# Reading a minibinder interface on an EF-Tu/EF1A domain protein

The target was a translation elongation factor EFTu/EF1A C-terminal domain-containing protein from Leifsonia, possibly just one domain of it: MRVQSIRATVRLLPGGRRSPVSLDRGYRPHLVVTDGDPLGVVIRGVGRARLEPGGDEVEVLVELPYDIDYGALVPGATFSVREGPNVIGTGIVLRRRPSER

The starting design was a 93-residue minibinder: GGYSVQYRYFPDTGTFNYTFVKRGEEPSEEDKEKLLRMMFKVFYQFVKKKNREKFHNIFQKFENKVMNAKSDEEIKKAVKEFIEELEKLLKSQ

Predicted complex (target, then binder):
């Protein structure tokens, strides 16, 4: 089964997490677009293998594995990155690259 | 390989009767990912809109436990804990 994916940039806020996030095995936060439900995703690196708190934006591949409506993640949409209730980052959708379009 | 969860829901009591089965010897990341997708698809359907946020939080804890598990017993425990938390959520809705 192929999973749909998008390209996005993500930046971790200073003070959100105490440690970097490794993207090597996939990172599984929630993405939230304003007023929307949390969207479970898997974030993988496209060049860099790590997100640093307070670091620069990093381009990532975002896999959309669950049977929910990911339609809010359109090009240009901004989102927060959450671990549980904690907002730990932000991002912007660059484009949508579904495996099965 | 892989995992399966056979289940039946009893609306009168708000509980599940379930059986967790491992097919194979060692957990692989692919088998874990398949389990997560199946569990989400199956159990999300029981959750009313007002409780979706709570479900997502419960599921994220379960997801992390499964992906970090080093044995089938840890996965079985994660499934048990997830279903117990889900039952509490469903009884309150």
């Amino acid at each position: 089964m192929r999973v749909q994916s998008i390209r996005a940039t993500v930046r971790l806020l200073p003070g959100g997490r105490r440690s970097p996030v490794s993207l090597d095995r996939g990172y599984r936060p929630h993405l939230v677009v304003t007023d929307g439900d949390p969207l479970g995703v898997v974030i993988r690196g496209v060049g860099r293998a790590r997100l640093e708190p307070g670091g620069d934006e990093v381009e990532v591949l975002v896999e959309l594995p669950y049977d929910i409506d990911y339609g809010a993640l359109v090009p240009g949409a901004t989102f927060s990155v959450r671990e549980g209730p904690n907002v730990i980052g932000t991002g912007i959708v660059l484009r949508r690259r579904p495996s099965e379009r | 390989g892989g995992y399966s969860v056979q289940y039946r829901y009893f609306p009168d009591t708000g509980t599940f009767n379930y059986t967790f089965v491992k097919r194979g010897e060692e957990p692989s990341e692919e088998d874990k990912e398949k389990l997560l997708r199946m569990m989400f698809k199956v159990f999300y359907q029981f959750v009313k809109k007002k409780n979706r946020e709570k479900f997502h939080n419960i599921f994220q804890k379960f997801e992390n436990k499964v992906m970090n598990a080093k044995s089938d017993e840890e996965i079985k425990k994660a499934v048990k804990e997830f279903i117990e938390e889900l039952e509490k959520l469903l009884k309150s809705q």

The site combined target arginines (R25, R28, R44 and R82), a hydrophobic loop patch (P65, Y66 and I68), and a surface formed by H30, D37 and P38. The binder met it with two helices.

All structures were predicted, and every outcome came from comparing modelled interfaces, with nothing measured. Each design was built on the best one so far, called the baseline. Substitutions always refer to the binder.

## Around target R28 and H30

Design 1 combined Q60K, M67K and N68K in helix 2. Q60 had hydrogen-bonded to the target backbone at R28 and G84 and rested against H30, M67 had leaned on target R28, and N68 had no lasting contact. The substitutions greatly weakened predicted binding, and the binder could not be placed reliably. Adding lysines near an arginine while removing the glutamine's hydrogen bonds was a plausible cause.

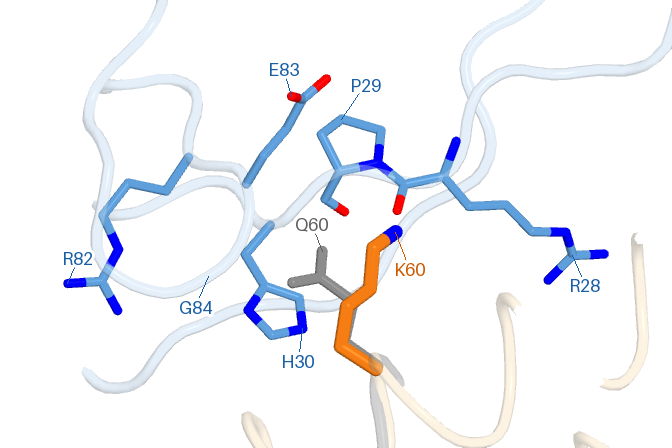
Q60K overlaid on the baseline pose near target R28, H30 and G84, with the old side chain gray, the new one orange and target residues blue. Dashes in these pictures mark polar contacts in a single prediction; only those that persist from model to model count as bonds in the text.

Design 2 tried E29W, F40W and Q60Y. In helix 1, E29 had formed a salt bridge with target R25 and F40 had covered target Y66 and I68, while Q60 held its backbone hydrogen bonds. With these substitutions, modelled binding came out far weaker than for the baseline. No dependable pose emerged, perhaps because the large rings could neither fit nor replace the polar contacts.

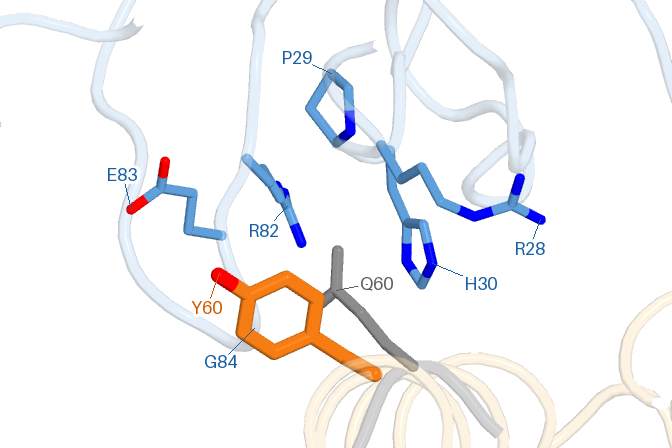
Q60Y beside target R28, H30 and G84.

## Helix 1 against target R25, R44 and P65

Design 3 paired E29D, which shortened the acid facing target R25, with R37Q, where the arginine had lain against target P65 and Y66. Carrying both, the binder was predicted to bind better and became the baseline. D29 kept the salt bridge and Q37 still touched P65. The backbone of binder M67 gained a hydrogen bond to R25, although binder K32 also brought its positive charge near that arginine. Removing an arginine opposite a basic site may have helped, but neither substitution was tested alone.

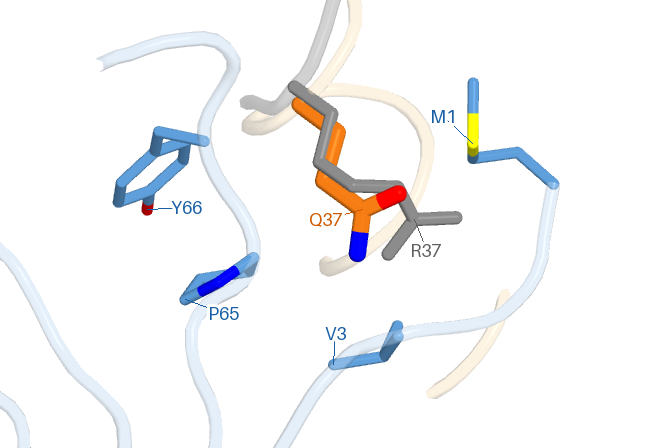
R37Q beside target P65 and Y66.

Design 4 made D29E, E33Q and K41E. D29 had paired with target R25, E33 had bridged target R28 and R44, and K41 had only grazed target D67. Introduced together, they gave a severely compromised predicted affinity, with no trustworthy pose. Since E29 had been tolerated at the start, suspicion fell on neutralizing E33 or placing an acid near D67.

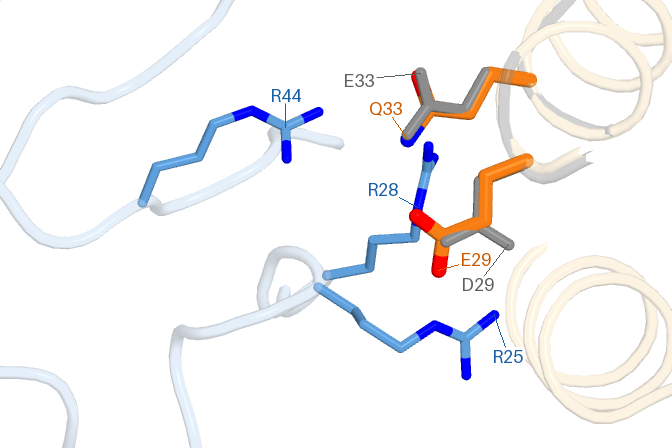
E33Q and D29E overlaid on the baseline pose near target R25, R28 and R44.

## The target's P38 surface and Y66 loop

Design 5 carried V5I, F10N and H56M. V5 and F10 sat in strand 1 without regular target contact, whereas H56 had touched target P38 and hydrogen-bonded to its backbone. The set improved predicted binding and was carried forward. M56 gave up the hydrogen bond but reached both target H30 and P38, and binder E63 lost its packing against target Y66. A flexible nonpolar chain may have suited this surface, though the strand substitutions could also have contributed.

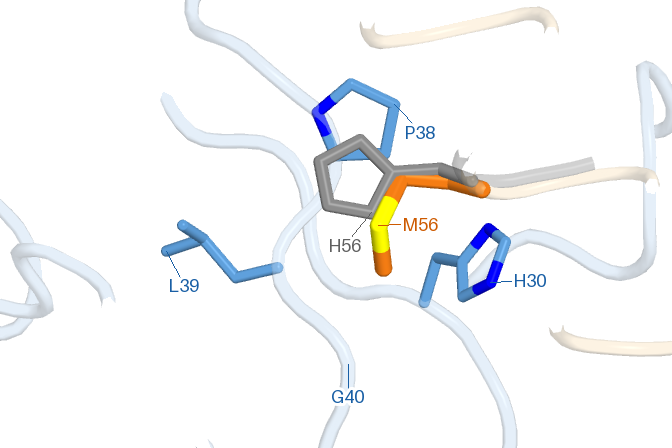
H56M beside target H30 and P38.

Design 6 combined F40L, E53K and M56F. F40 had spanned target Y66 and I68, E53 had touched target P38 and paired with R82, and M56 had lain on target H30 and P38. Computed binding came out far weaker than for the baseline. F56 kept the methionine's partners, but K53 lost the salt bridge, and both L40 and binder Y44 lost contact with I68. New hydrogen bonds from binder Q37, Q60 and E63 apparently could not offset a reversed charge and poorer hydrophobic coverage.

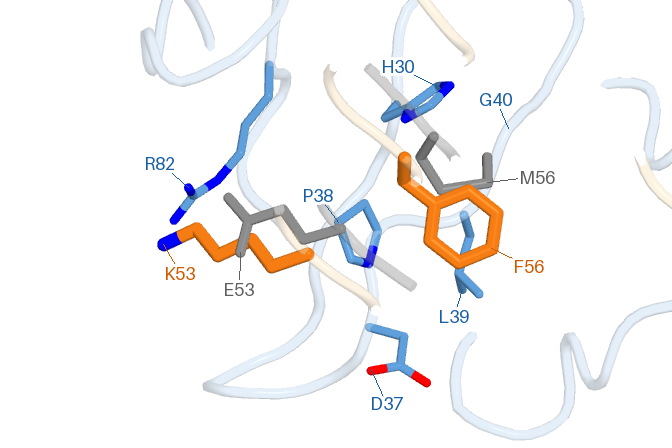
M56F and E53K beside target H30, P38 and R82.

Design 7 made D29E, E53Q and F59M, changing the acids paired with target R25 and R82 and a ring resting on target Y66. This binder was expected to bind worse than the baseline. M59 still met Y66, but E29 only brushed R25, and Q53 held R82 through a hydrogen bond in place of a salt bridge. Binder E33 also lost its bridge to target R28, and M67 its hydrogen bond to R25. A looser hold on the arginines was the likely cost.

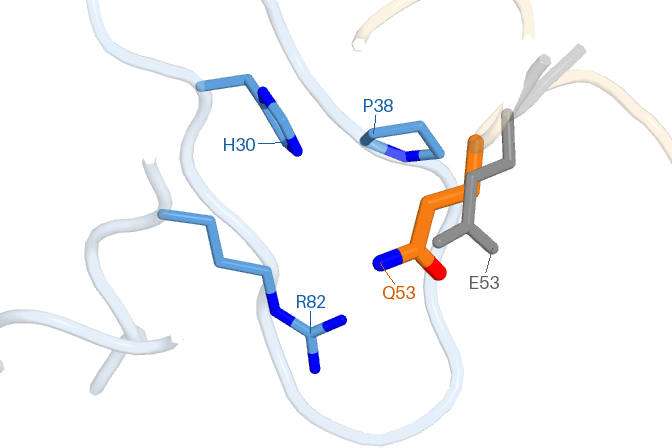
E53Q beside target H30, P38 and R82.

Design 8 tried L36I, M56F and E63D. L36 had skimmed target R28 and Y66, and M56 had covered target H30 and P38. E63 had lain along R28, salt-bridging it and hydrogen-bonding to Y66. Together the substitutions gave a compromised predicted affinity. I36 and F56 kept the same partners, and binder Q37 gained a hydrogen bond to the target's P65 backbone. D63 retained R28 but lost Y66, suggesting that aspartate was too short to serve both.

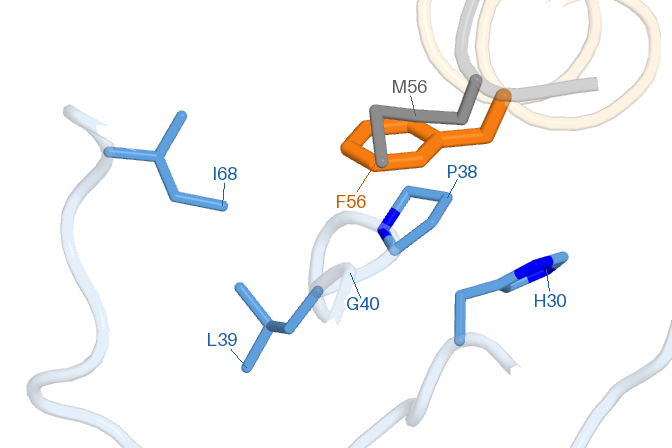
M56F beside target H30, P38 and I68.

Design 9 introduced L36F, Q37M and N64H. L36 had scarcely reached target R28 and Y66, Q37 sat against target P65 and Y66 in this baseline, and N64 had no consistent partner. The substitutions improved modelled binding, making this the baseline. F36 now packed against R28 and Y66, M37 against target M1 and P65, and H64 remained unengaged. Binder M67 settled against target R25, while E33 lost its bridge to R28. Added nonpolar contact probably outweighed that loss, although the credit could not be divided.

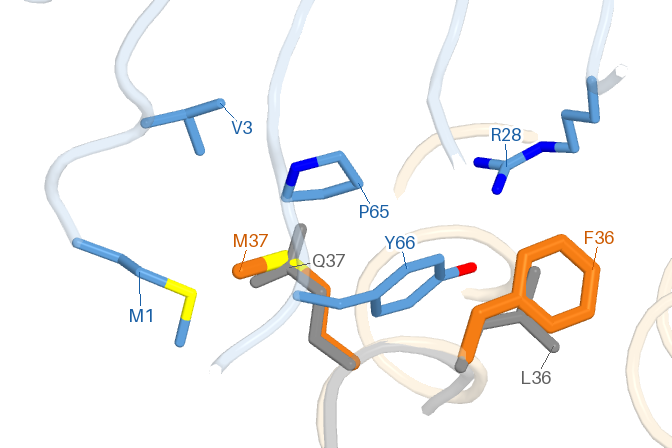
Q37M and L36F beside target M1, R28, P65 and Y66.

## The target's arginines and neighboring nonpolar surfaces

Design 10 combined E33D, F40D and M56K. Their target partners had been R44 for E33, Y66 and I68 for F40, and H30 for M56. Predicted binding came out far weaker than for the baseline, and the binder's position was uncertain. Charging two packing positions probably hurt, since burying a charge means stripping away its water.

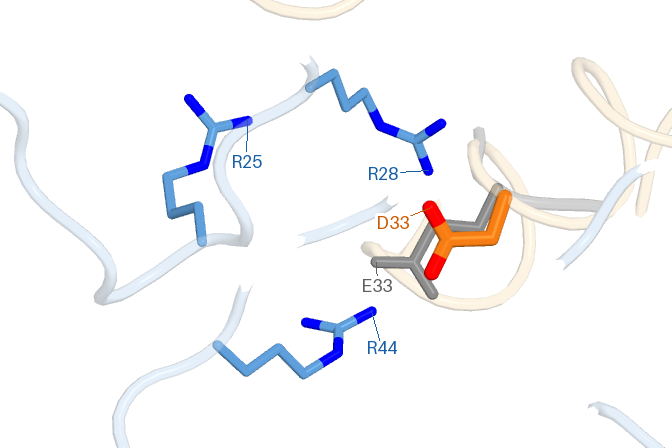
E33D overlaid on the baseline pose near target R25, R28 and R44.

Design 11 made D29A, E33K and E53D, altering the acids paired with target R25, R44 and R82, respectively. Carrying these, the binder was predicted to bind much worse than the baseline. No credible complex was available to inspect, but removing one charge, reversing another and shortening a third side chain likely spoiled the electrostatic match.

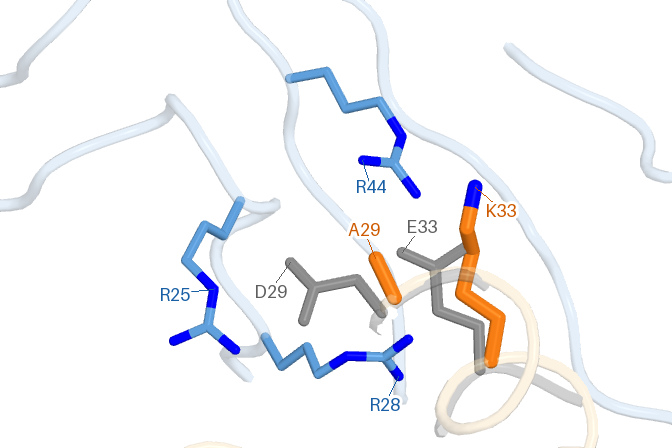
E33K and D29A overlaid on the baseline pose near target R25, R28 and R44.

Design 12 tried F40S, E63N and M67Q. F40 had covered target Y66 and I68, E63 had linked target R28 and Y66, and M67 had rested on target R25. The trio left computed affinity badly compromised and the pose unresolved. Small or neutral polar side chains presumably could not replace the packing and the salt bridge.

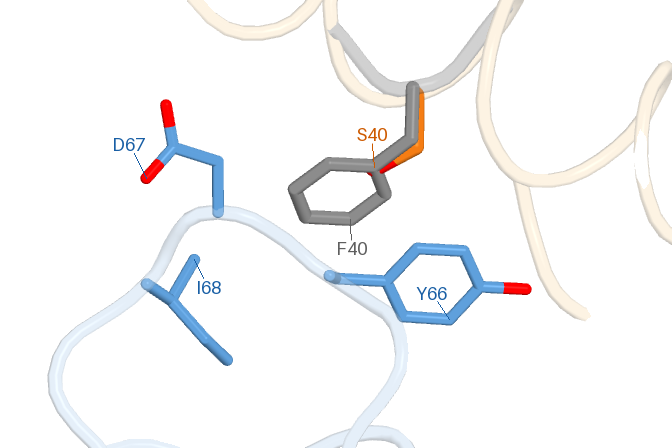
F40S overlaid on the baseline pose near target Y66, D67 and I68.

## Along helix 2 and neighboring binder F36

Design 13 carried E53Y, E63D and M67H. On the target, E53 had engaged P38 and R82, E63 had held R28 and Y66, and M67 had touched R25. The substitutions sharply weakened predicted binding, leaving no reliable placement. Losing the charge opposite R82 may have compounded the shorter reach at position 63.

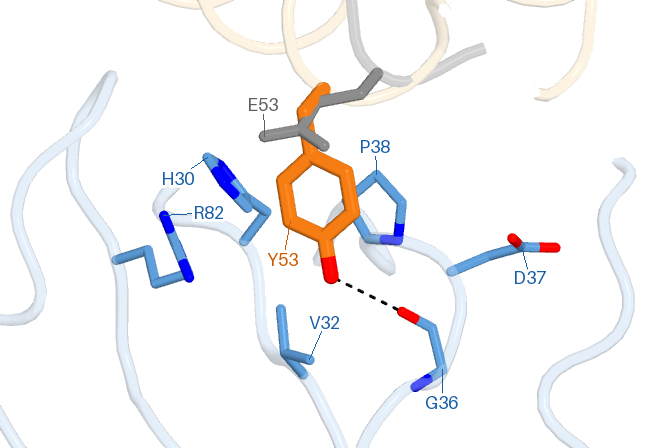
E53Y beside target H30, P38 and R82.

Design 14 combined F36K, R52K and E63D. F36 and E63 had both contacted target R28 and Y66, and R52 had formed a salt bridge with target D37. Modelled binding came out much weaker than for the baseline, and contacts could not be assigned. A lysine beside R28 plausibly exchanged packing for repulsion, though its effect was not isolated.

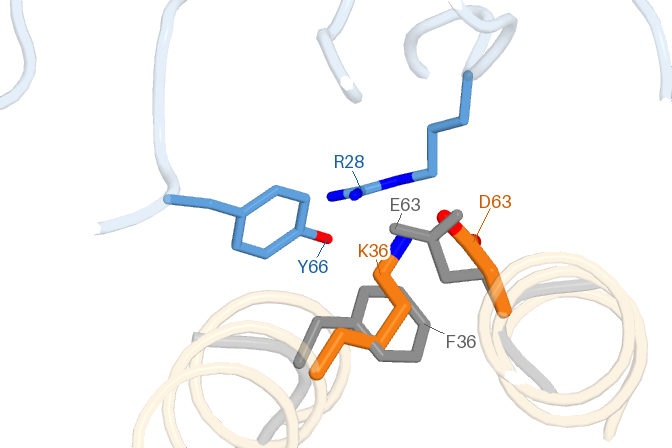
E63D and F36K overlaid on the baseline pose near target R28 and Y66.

Design 15 made E53Q, M56L and E63D, at residues that had met target P38 and R82, H30, and R28 and Y66, respectively. This binder was expected to bind far worse than the baseline and had no well-defined pose. Each substitution was chemically mild, so small losses of charge, fit and reach may have added up.

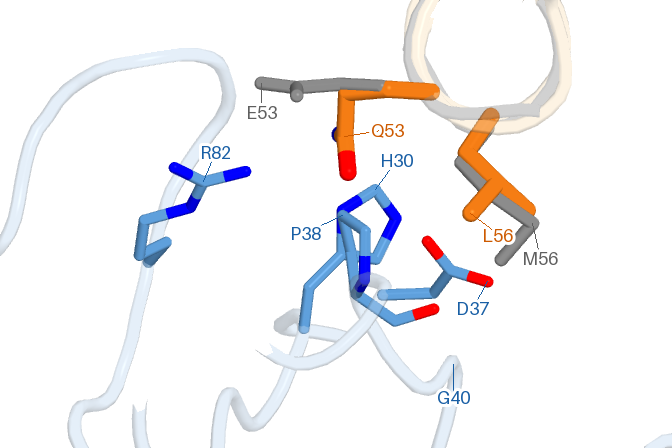
M56L and E53Q overlaid on the baseline pose near target H30, P38 and R82.

Design 16 paired F36R with Q60E. F36 had pressed against target R28 and Y66, and Q60 had touched target H30 and hydrogen-bonded to the backbone of R28 and G84. Introduced into the binder, they gave a heavily compromised predicted affinity, without a convincing pose. R36 may have repelled R28, and a charged glutamate cannot donate hydrogen bonds as glutamine does.

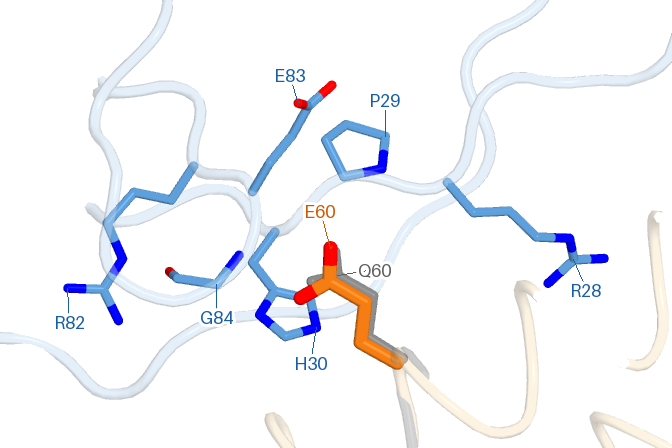
Q60E overlaid on the baseline pose near target R28, H30 and G84.

## The whole interface

Design 9 was the best overall, carrying V5I, F10N, E29D, L36F, R37M, H56M and N64H. It had a confidently modelled interface and was predicted to bind far better than the start.

Its sequence: GGYSIQYRYNPDTGTFNYTFVKRGEEPSDEDKEKLFMMMFKVFYQFVKKKNREKFMNIFQKFEHKVMNAKSDEEIKKAVKEFIEELEKLLKSQ

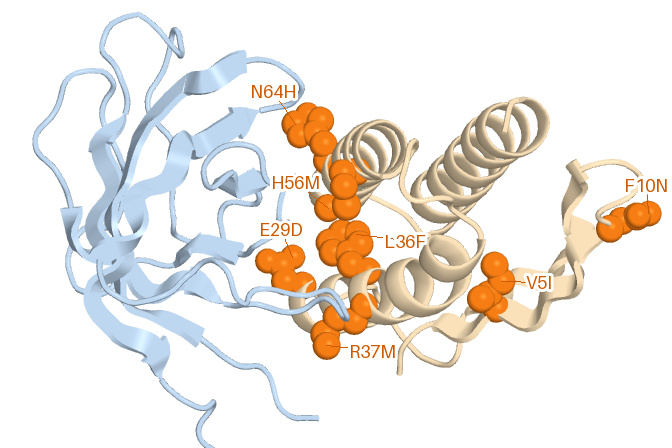
The final complex, with the target pale blue, the binder pale orange and side chains that differ from the start as orange spheres.

The predictions favored acids facing the target's arginines: binder D29 for R25, E33 for R44, E53 for R82 and E63 for R28, with glutamate at 63 long enough to reach Y66 too. The best design also kept binder R52 opposite target D37 and the Q60 amide against the target backbone.

For packing, they favored aromatic binder residues F36, F40, Y44 and F59 over the target's Y66 and I68 patch, plus flexible methionines at 37, 56 and 67 against target P65, H30 and R25, respectively.

Because substitutions came in groups, these preferences remained inferences. The predictions argued against adding positive charge near the arginines, neutralizing the paired acids, shortening E63, replacing Q60 or F40, and putting polar side chains at the packing positions.